Fitting a nanobody to an acidic face of HPr

A surface crowded with carboxylates is awkward to bind. Its charges are well solvated, so a binder must replace the water it displaces with polar partners while finding what little nonpolar surface lies between them. Such a site, formed mostly by helices, was the target here, on the phosphocarrier protein HPr from Halobacteria. None of these binders was made or assayed, so every structure and binding effect is a prediction.

Target sequence: MERIVEVVPDAGLHARPASQLVQAANRFDSEITVGRAGGGDAVGANSMLAVTGLSIEHGESVRITADGDDAEAALDELEALLTTPVEDEEEDSE

Starting nanobody: DVQLQASGGGSVQAGGSLRLSCVASQNLGDDWVLGWYRQVPGSQRERVALIRYEHAIYAGSVEGRFTISRDNAKNSIYLQMNNLKPEDSAVYYCRAVYGSEYWGQGTQVTVSS

Folding the sequences together gives this model.
Amino acid sequence: MERIVEVVPDAGLHARPASQLVQAANRFDSEITVGRAGGGDAVGANSMLAVTGLSIEHGESVRITADGDDAEAALDELEALLTTPVEDEEEDSE
Amino acid sequence: DVQLQASGGGSVQAGGSLRLSCVASQNLGDDWVLGWYRQVPGSQRERVALIRYEHAIYAGSVEGRFTISRDNAKNSIYLQMNNLKPEDSAVYYCRAVYGSEYWGQGTQVTVSS
Repeated sequence: MERIVEVVPDAGLHARPASQLVQAANRFDSEITVGRAGGGDAVGANSMLAVTGLSIEHGESVRITADGDDAEAALDELEALLTTPVEDEEEDSE
Repeated sequence: DVQLQASGGGSVQAGGSLRLSCVASQNLGDDWVLGWYRQVPGSQRERVALIRYEHAIYAGSVEGRFTISRDNAKNSIYLQMNNLKPEDSAVYYCRAVYGSEYWGQGTQVTVSS
């Protein structure tokens, strides 16, 4: 099962967005990979070093694959994560 | 161990509105992915909408007509359905995901011509 997702966080797949992706992917039983949508090698979504090594920036599209019984739930969570702007993750302050 | 209870379904004329509610048995964090799905008998369940934090994703067939929202203080997920069409008739299910997925019982929506 696969999905193409545009990366919305300003940091791209670096720093916190990359950490969130890796942590989320590790919560699922499926084998999960991420790669640039235009082609090239995909990496395991469970490795921070591998994910950041893709050098994927804001506005680029990624291909996410998941293979396992929870693949659809995994892809839904990772899609929602990658399309959440950073400002929506912050609580409003009074 | 997370239980979801969906409600708010019913019968309505085409062009009408309904609001679905789903109550969780515990607080759901902002980073949980909450959603609504629908199923017509004999078909696969289809994704209608997802929300994470305040960001929503919609199926193309409902975009501009349906709005998903959440109220964490009430452990609740909502689906506002406007300009309903007969094609929207289905059993609607809520779902919550955070590594594991949890489903509510369905609530029937019937839209008459």

Numbering runs sequentially along each chain and follows no antibody scheme. Each step was compared with the parent sequence, meaning the best design up to that point.

The first step changed R to K at position 95 in CDR3, and predicted affinity fell sharply. The binder's R95 had formed a salt bridge with target D76, whereas the variant had no reliable binding pose. Lysine keeps the charge, so the different reach and hydrogen-bonding geometry may have mattered in this setting.

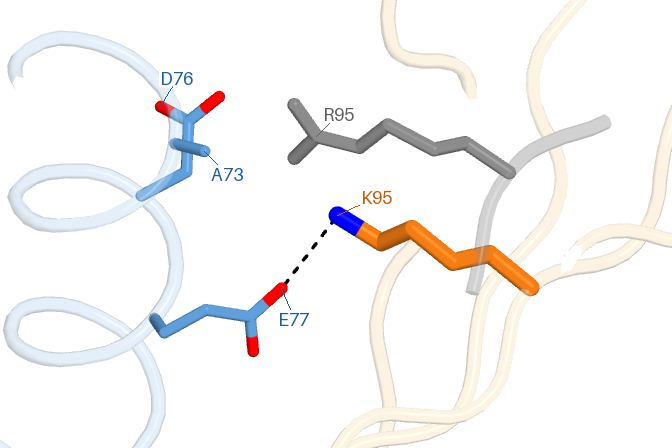
R to K at position 95 near target A73, D76 and E77, with the old side chain gray, the new one orange and target residues blue. Here and below, any dashes link polar atoms that lie close in one sampled model; the text counts only contacts that most of the models share.

Changing Y to V at position 98, also in CDR3, was expected to hurt badly. The tyrosine had rested against target R27, and with valine the complex could not be placed with confidence. A short, branched side chain probably could not reach the arginine.

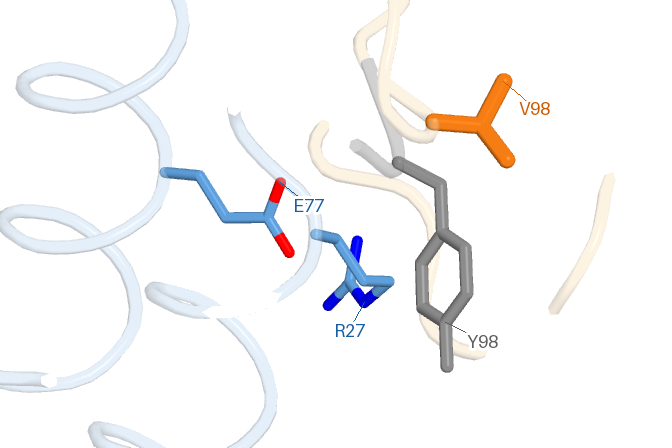
Y to V at position 98, with target R27 and E77.

Y to G at position 98 also ranked far worse, leaving the pose uncertain. Glycine offers no side chain to lay against target R27, and it may also have loosened the loop.

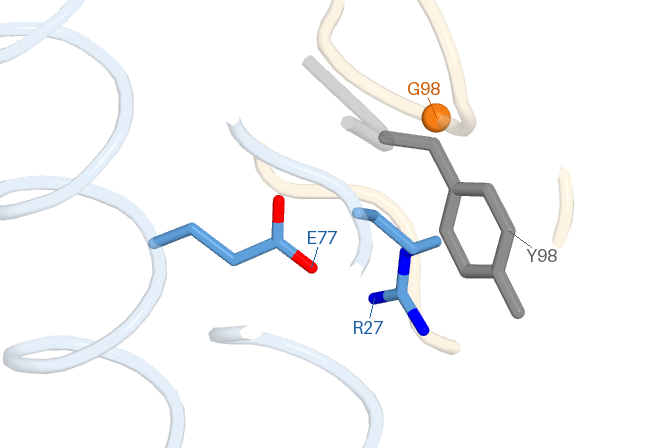
Y to G at position 98, overlaid on the parent pose, with target R27 and E77.

Three CDR2 mutations came together: R to I at position 52, Y to T at position 53 and H to N at position 55. The variant underperformed severely in silico. The original residues had covered a target stretch from A80 to E89, hydrogen bonding to T84 and the T83 backbone. No dependable pose remained, and the loss could not be assigned to any one mutation.

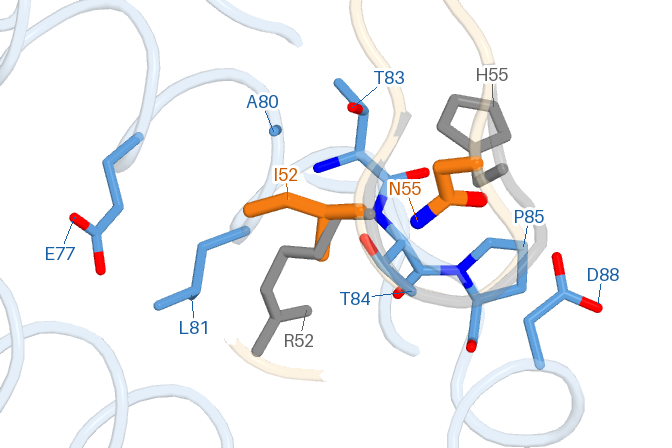
R to I at position 52 and H to N at position 55, overlaid on the parent pose, with target A80, L81, T83 and T84.

With V to A at position 97 in CDR3, predicted affinity dropped steeply. Valine had fitted against target F28, A73 and E77, a partly nonpolar patch amid the acids. Alanine likely left that patch underfilled, and no clear binding mode emerged.

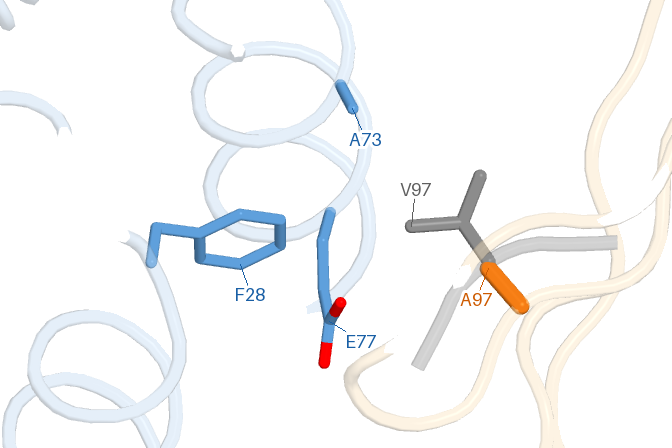
V to A at position 97, with target F28, A73 and E77.

G to R at position 99 ranked much worse. The backbone of this CDR3 glycine had hydrogen bonded to target E77, but the variant found no convincing pose. Although a positive charge looks suited to an acidic target, the loop may have needed glycine's small size or unusual backbone angles.

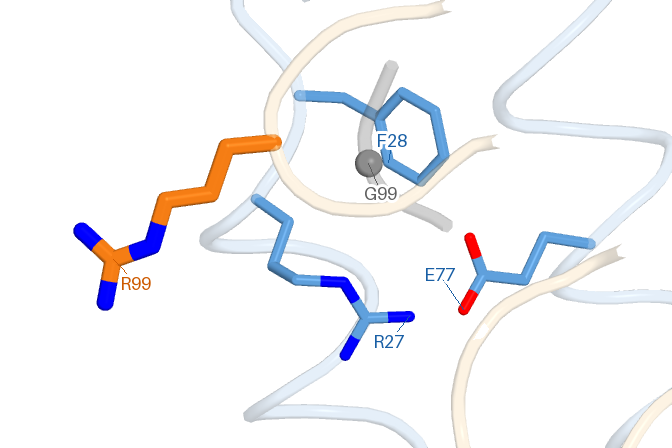
G to R at position 99, with target R27, F28 and E77.

Another step combined L to F at position 50, Y to N at position 53 and G to P at position 99, and was expected to hurt greatly. The old residues had contacted target D76, the T84 region and E77, respectively; the new complex was too uncertain to interpret. Proline lacks a backbone NH and restricts a loop, but its effect was not isolated.

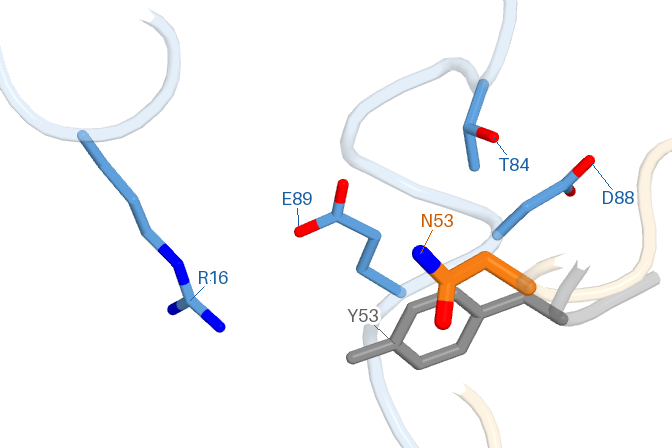
Y to N at position 53, overlaid on the parent pose, with target T84, D88 and E89.

R to F at position 52 sent predicted affinity far down, with no trustworthy pose. The arginine had lain along target A80 and L81 while hydrogen bonding to T84 and pairing with E89. Phenylalanine could supply nonpolar surface but neither polar interaction.

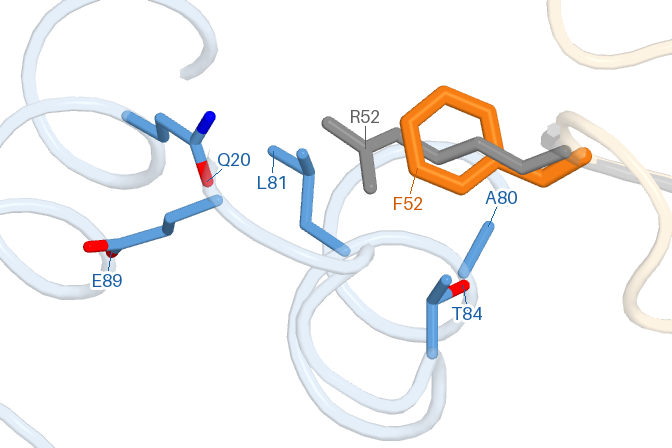
R to F at position 52, with target A80, L81, T84 and E89.

Tried alone, R to I at position 52 underperformed heavily in silico. Again the pose was unresolved. Since an aromatic and an aliphatic replacement fared alike, arginine's long stem and charged tip, reaching target T84 and E89, appeared to work together.

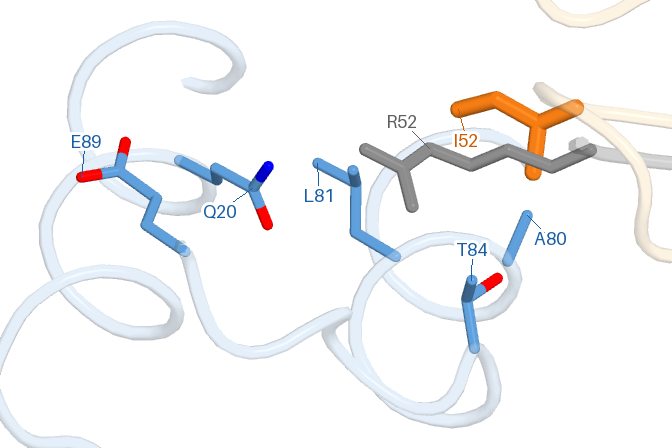
R to I at position 52, with target A80, L81, T84 and E89.

D to N at position 30 in CDR1 ranked better and became the parent sequence. The aspartate had sat near the like charge of target E91, whereas asparagine touched and hydrogen bonded to target D92. Replacing a carboxylate with an amide plausibly traded repulsion for a hydrogen-bond donor. Elsewhere, binder Y53 reached target D92, and binder H55 and Y98 gained hydrogen bonds to target T83 and R27, respectively.

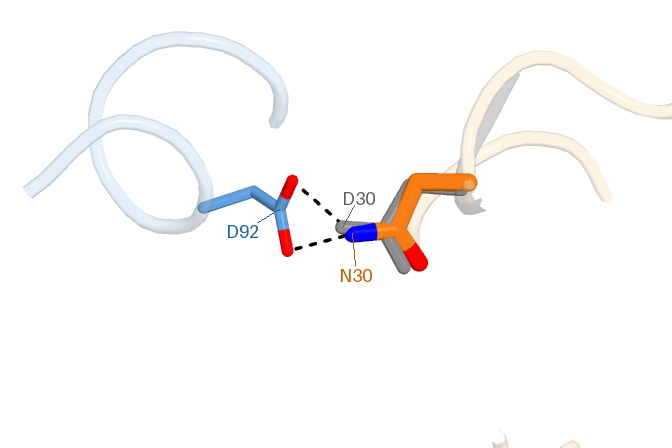
D to N at position 30, with target D92.

Y to D at position 53, A to T at position 56 and Y to W at position 98 together lowered predicted affinity sharply. Binder D53 lost the tyrosine's contacts with target T84, D88, E89 and D92. Position 56 made no lasting contact either way, and W98 met target R27 without the hydrogen bond. Binder R52 also lost its polar links, although framework R45 gained a salt bridge to target E72. Placing an acid among acids was a plausible cause, but it was not tested alone.

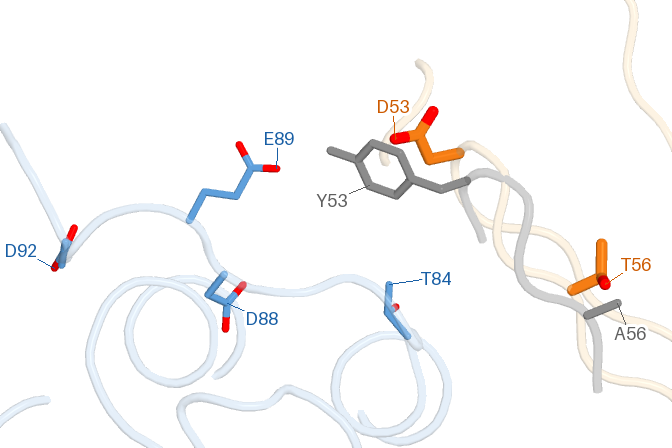
Y to D at position 53 and A to T at position 56, with target T84, D88, E89 and D92.

V to L at position 97 outperformed the parent sequence in silico and was carried forward. Leucine kept the contacts with target F28, A73 and E77 and extended to D76. Fuller occupation of this patch apparently outweighed small losses elsewhere, including a hydrogen bond from binder H55 to target T83.

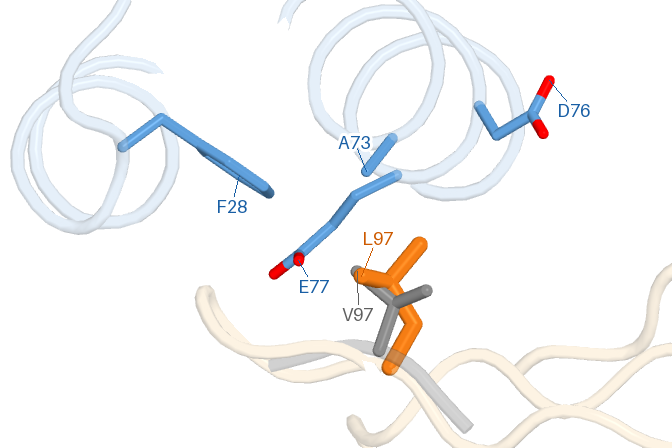
V to L at position 97, with target F28, A73, D76 and E77.

Y to F at position 98 left predicted affinity about level, so tyrosine stayed. Either ring lay against target R27, suggesting that the hydroxyl added little.

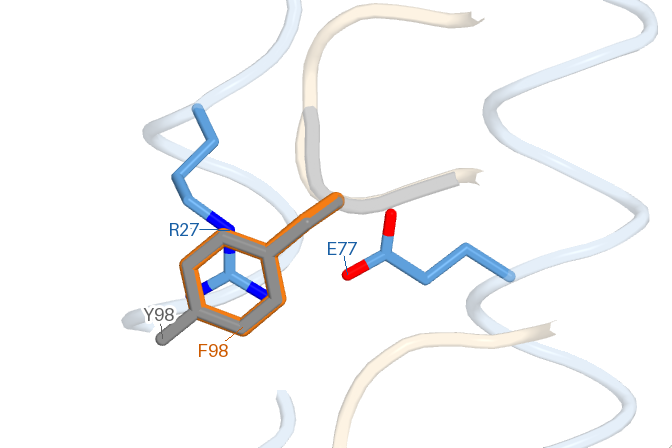
Y to F at position 98, with target R27 and E77.

H to S at position 55 ranked about the same and was not kept. Histidine had contacted target T83, T84 and P85 and hydrogen bonded to the T83 backbone, while serine only grazed that region. Binder E101 regained contact with target A73, but the contacts did not clearly explain the tolerance.

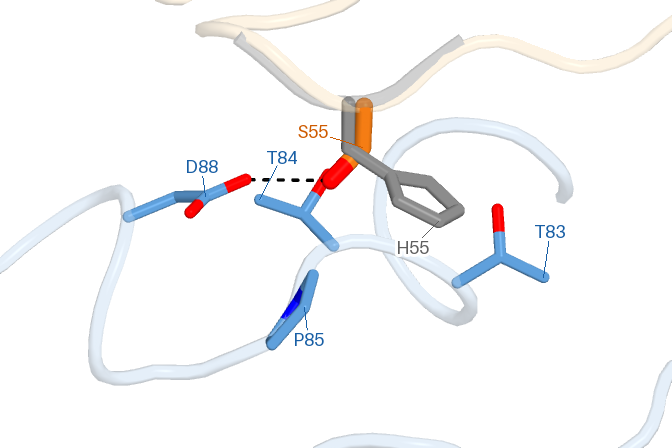
H to S at position 55, with target T83, T84, P85 and D88.

G to A at position 99 was expected to hurt substantially. Alanine retained the backbone hydrogen bond to target E77 and even touched R27, so lost contacts were not the explanation. As with arginine here, a side chain may have strained the loop.

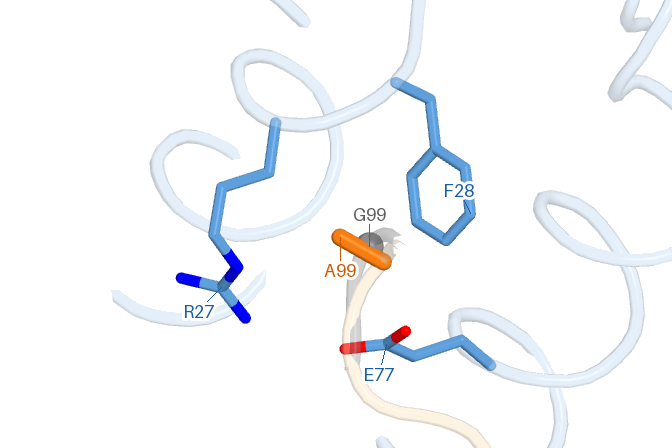
G to A at position 99, with target R27, F28 and E77.

Predicted affinity rose with E to R at position 54, R to S at position 95 and Y to R at position 98, and this variant became the parent sequence. In CDR2, E54 had only brushed target D88. R54 lay against D88 and E91, forming a salt bridge with E91 and a backbone hydrogen bond to D92. Binder S95 gave up the salt bridge to target D76, which now had the like charge of binder E101 nearby, and R98 rested on target R27 despite their shared charge. The charge reversal at position 54 was an appealing explanation, but no mutation was isolated. Evidently the bridge from position 95 was dispensable in this combination.

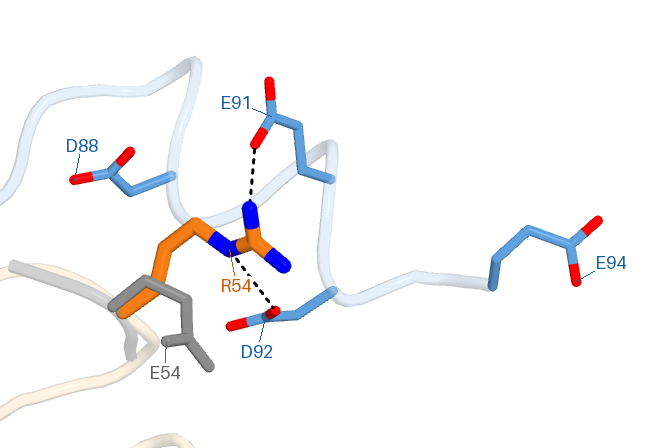
E to R at position 54, with target D88, E91 and D92.

I to H at position 57 in CDR2 ranked far worse. Isoleucine had sat on target E79 and A80, whereas histidine met A73 in a shifted pose, and binder R54 lost its contacts with target D88 and D92. The aliphatic side chain may have helped hold the binder in register.

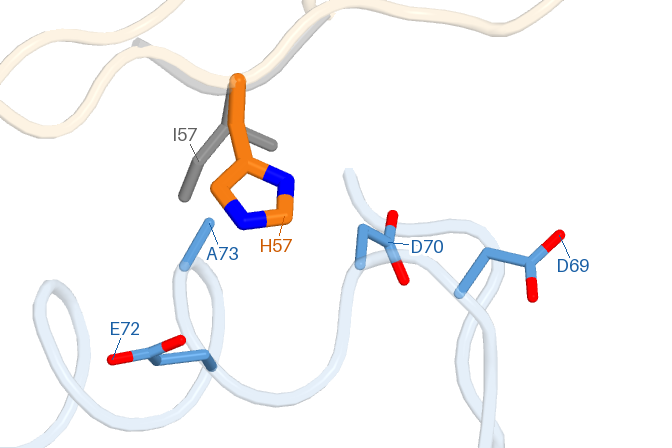
I to H at position 57, with the parent overlaid on the new pose, near target E72 and A73.

For L to S at position 97, the fall in predicted affinity was large. Serine hydrogen bonded to target E77 but surrendered leucine's packing against F28, A73, D76 and E77. Together with the alanine result, this suggested a need for nonpolar bulk.

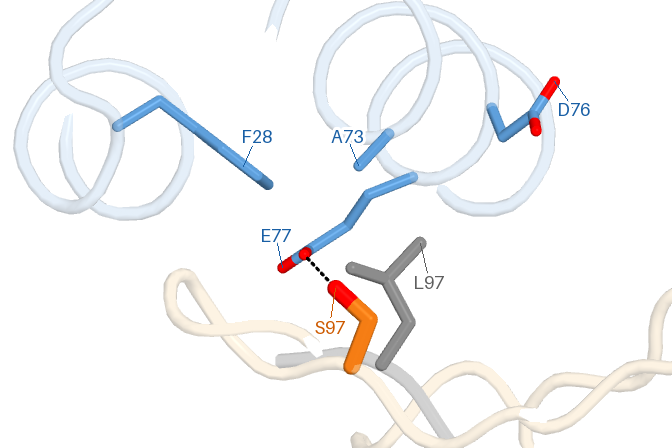
L to S at position 97, with target F28, A73, D76 and E77.

R to K at position 98 made little difference in silico, and arginine was retained. Lysine still lay against target R27, without the close approach of like charges. Across the variants at this position, reach seemed more important than charge or aromaticity.

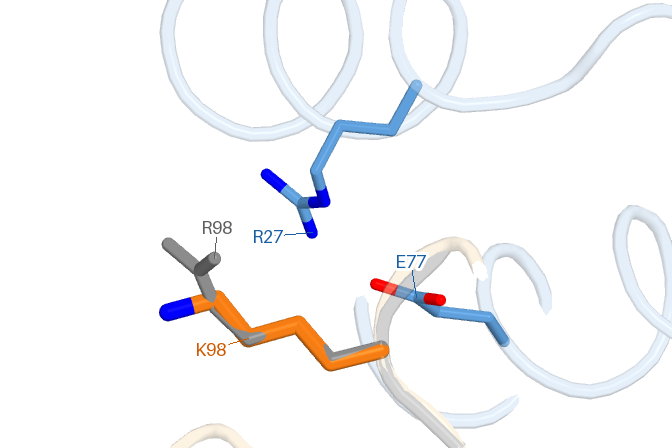
R to K at position 98, with target R27 and E77.

The best design overall carried N30, R54, S95, L97 and R98. It ranked far better than the starting nanobody and had a confidently predicted interface.

Final sequence: DVQLQASGGGSVQAGGSLRLSCVASQNLGNDWVLGWYRQVPGSQRERVALIRYRHAIYAGSVEGRFTISRDNAKNSIYLQMNNLKPEDSAVYYCSALRGSEYWGQGTQVTVSS

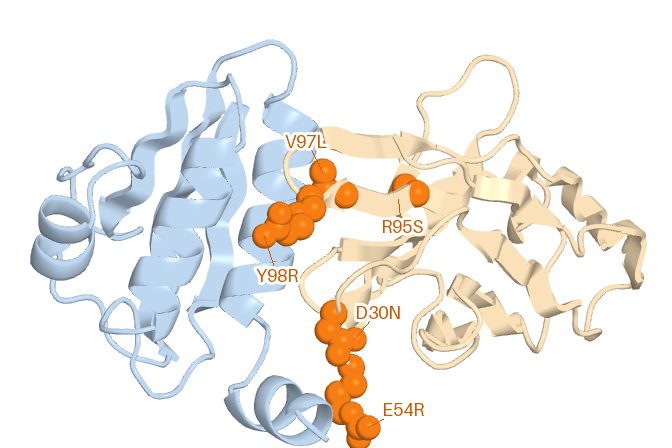
The whole final complex, with the target pale blue, the binder pale orange and side chains changed from the start as orange spheres.

For this target, the predictions favored a leucine-sized nonpolar side chain at binder position 97 against target F28 and A73, isoleucine at 57 over target E79 and A80, and arginine at 52 spanning target A80 to E89. They favored glycine at 99 and a long or aromatic side chain at 98 against target R27. Near target D88, E91 and D92, they preferred a neutral amide at 30 and, with less certain individual credit, tyrosine at 53 and arginine at 54. Framework Y37, R45 and R47 supplied polar partners for target E72, D76 and E79 but were never varied, while position 55 tolerated serine. The changes to avoid were shrinking 97 or 98, adding a side chain at 99, making 52 purely hydrophobic, putting histidine at 57, and facing the target's acidic tail with more acid. Positive charge alone was no guarantee, as lysine at 95 and arginine at 99 showed.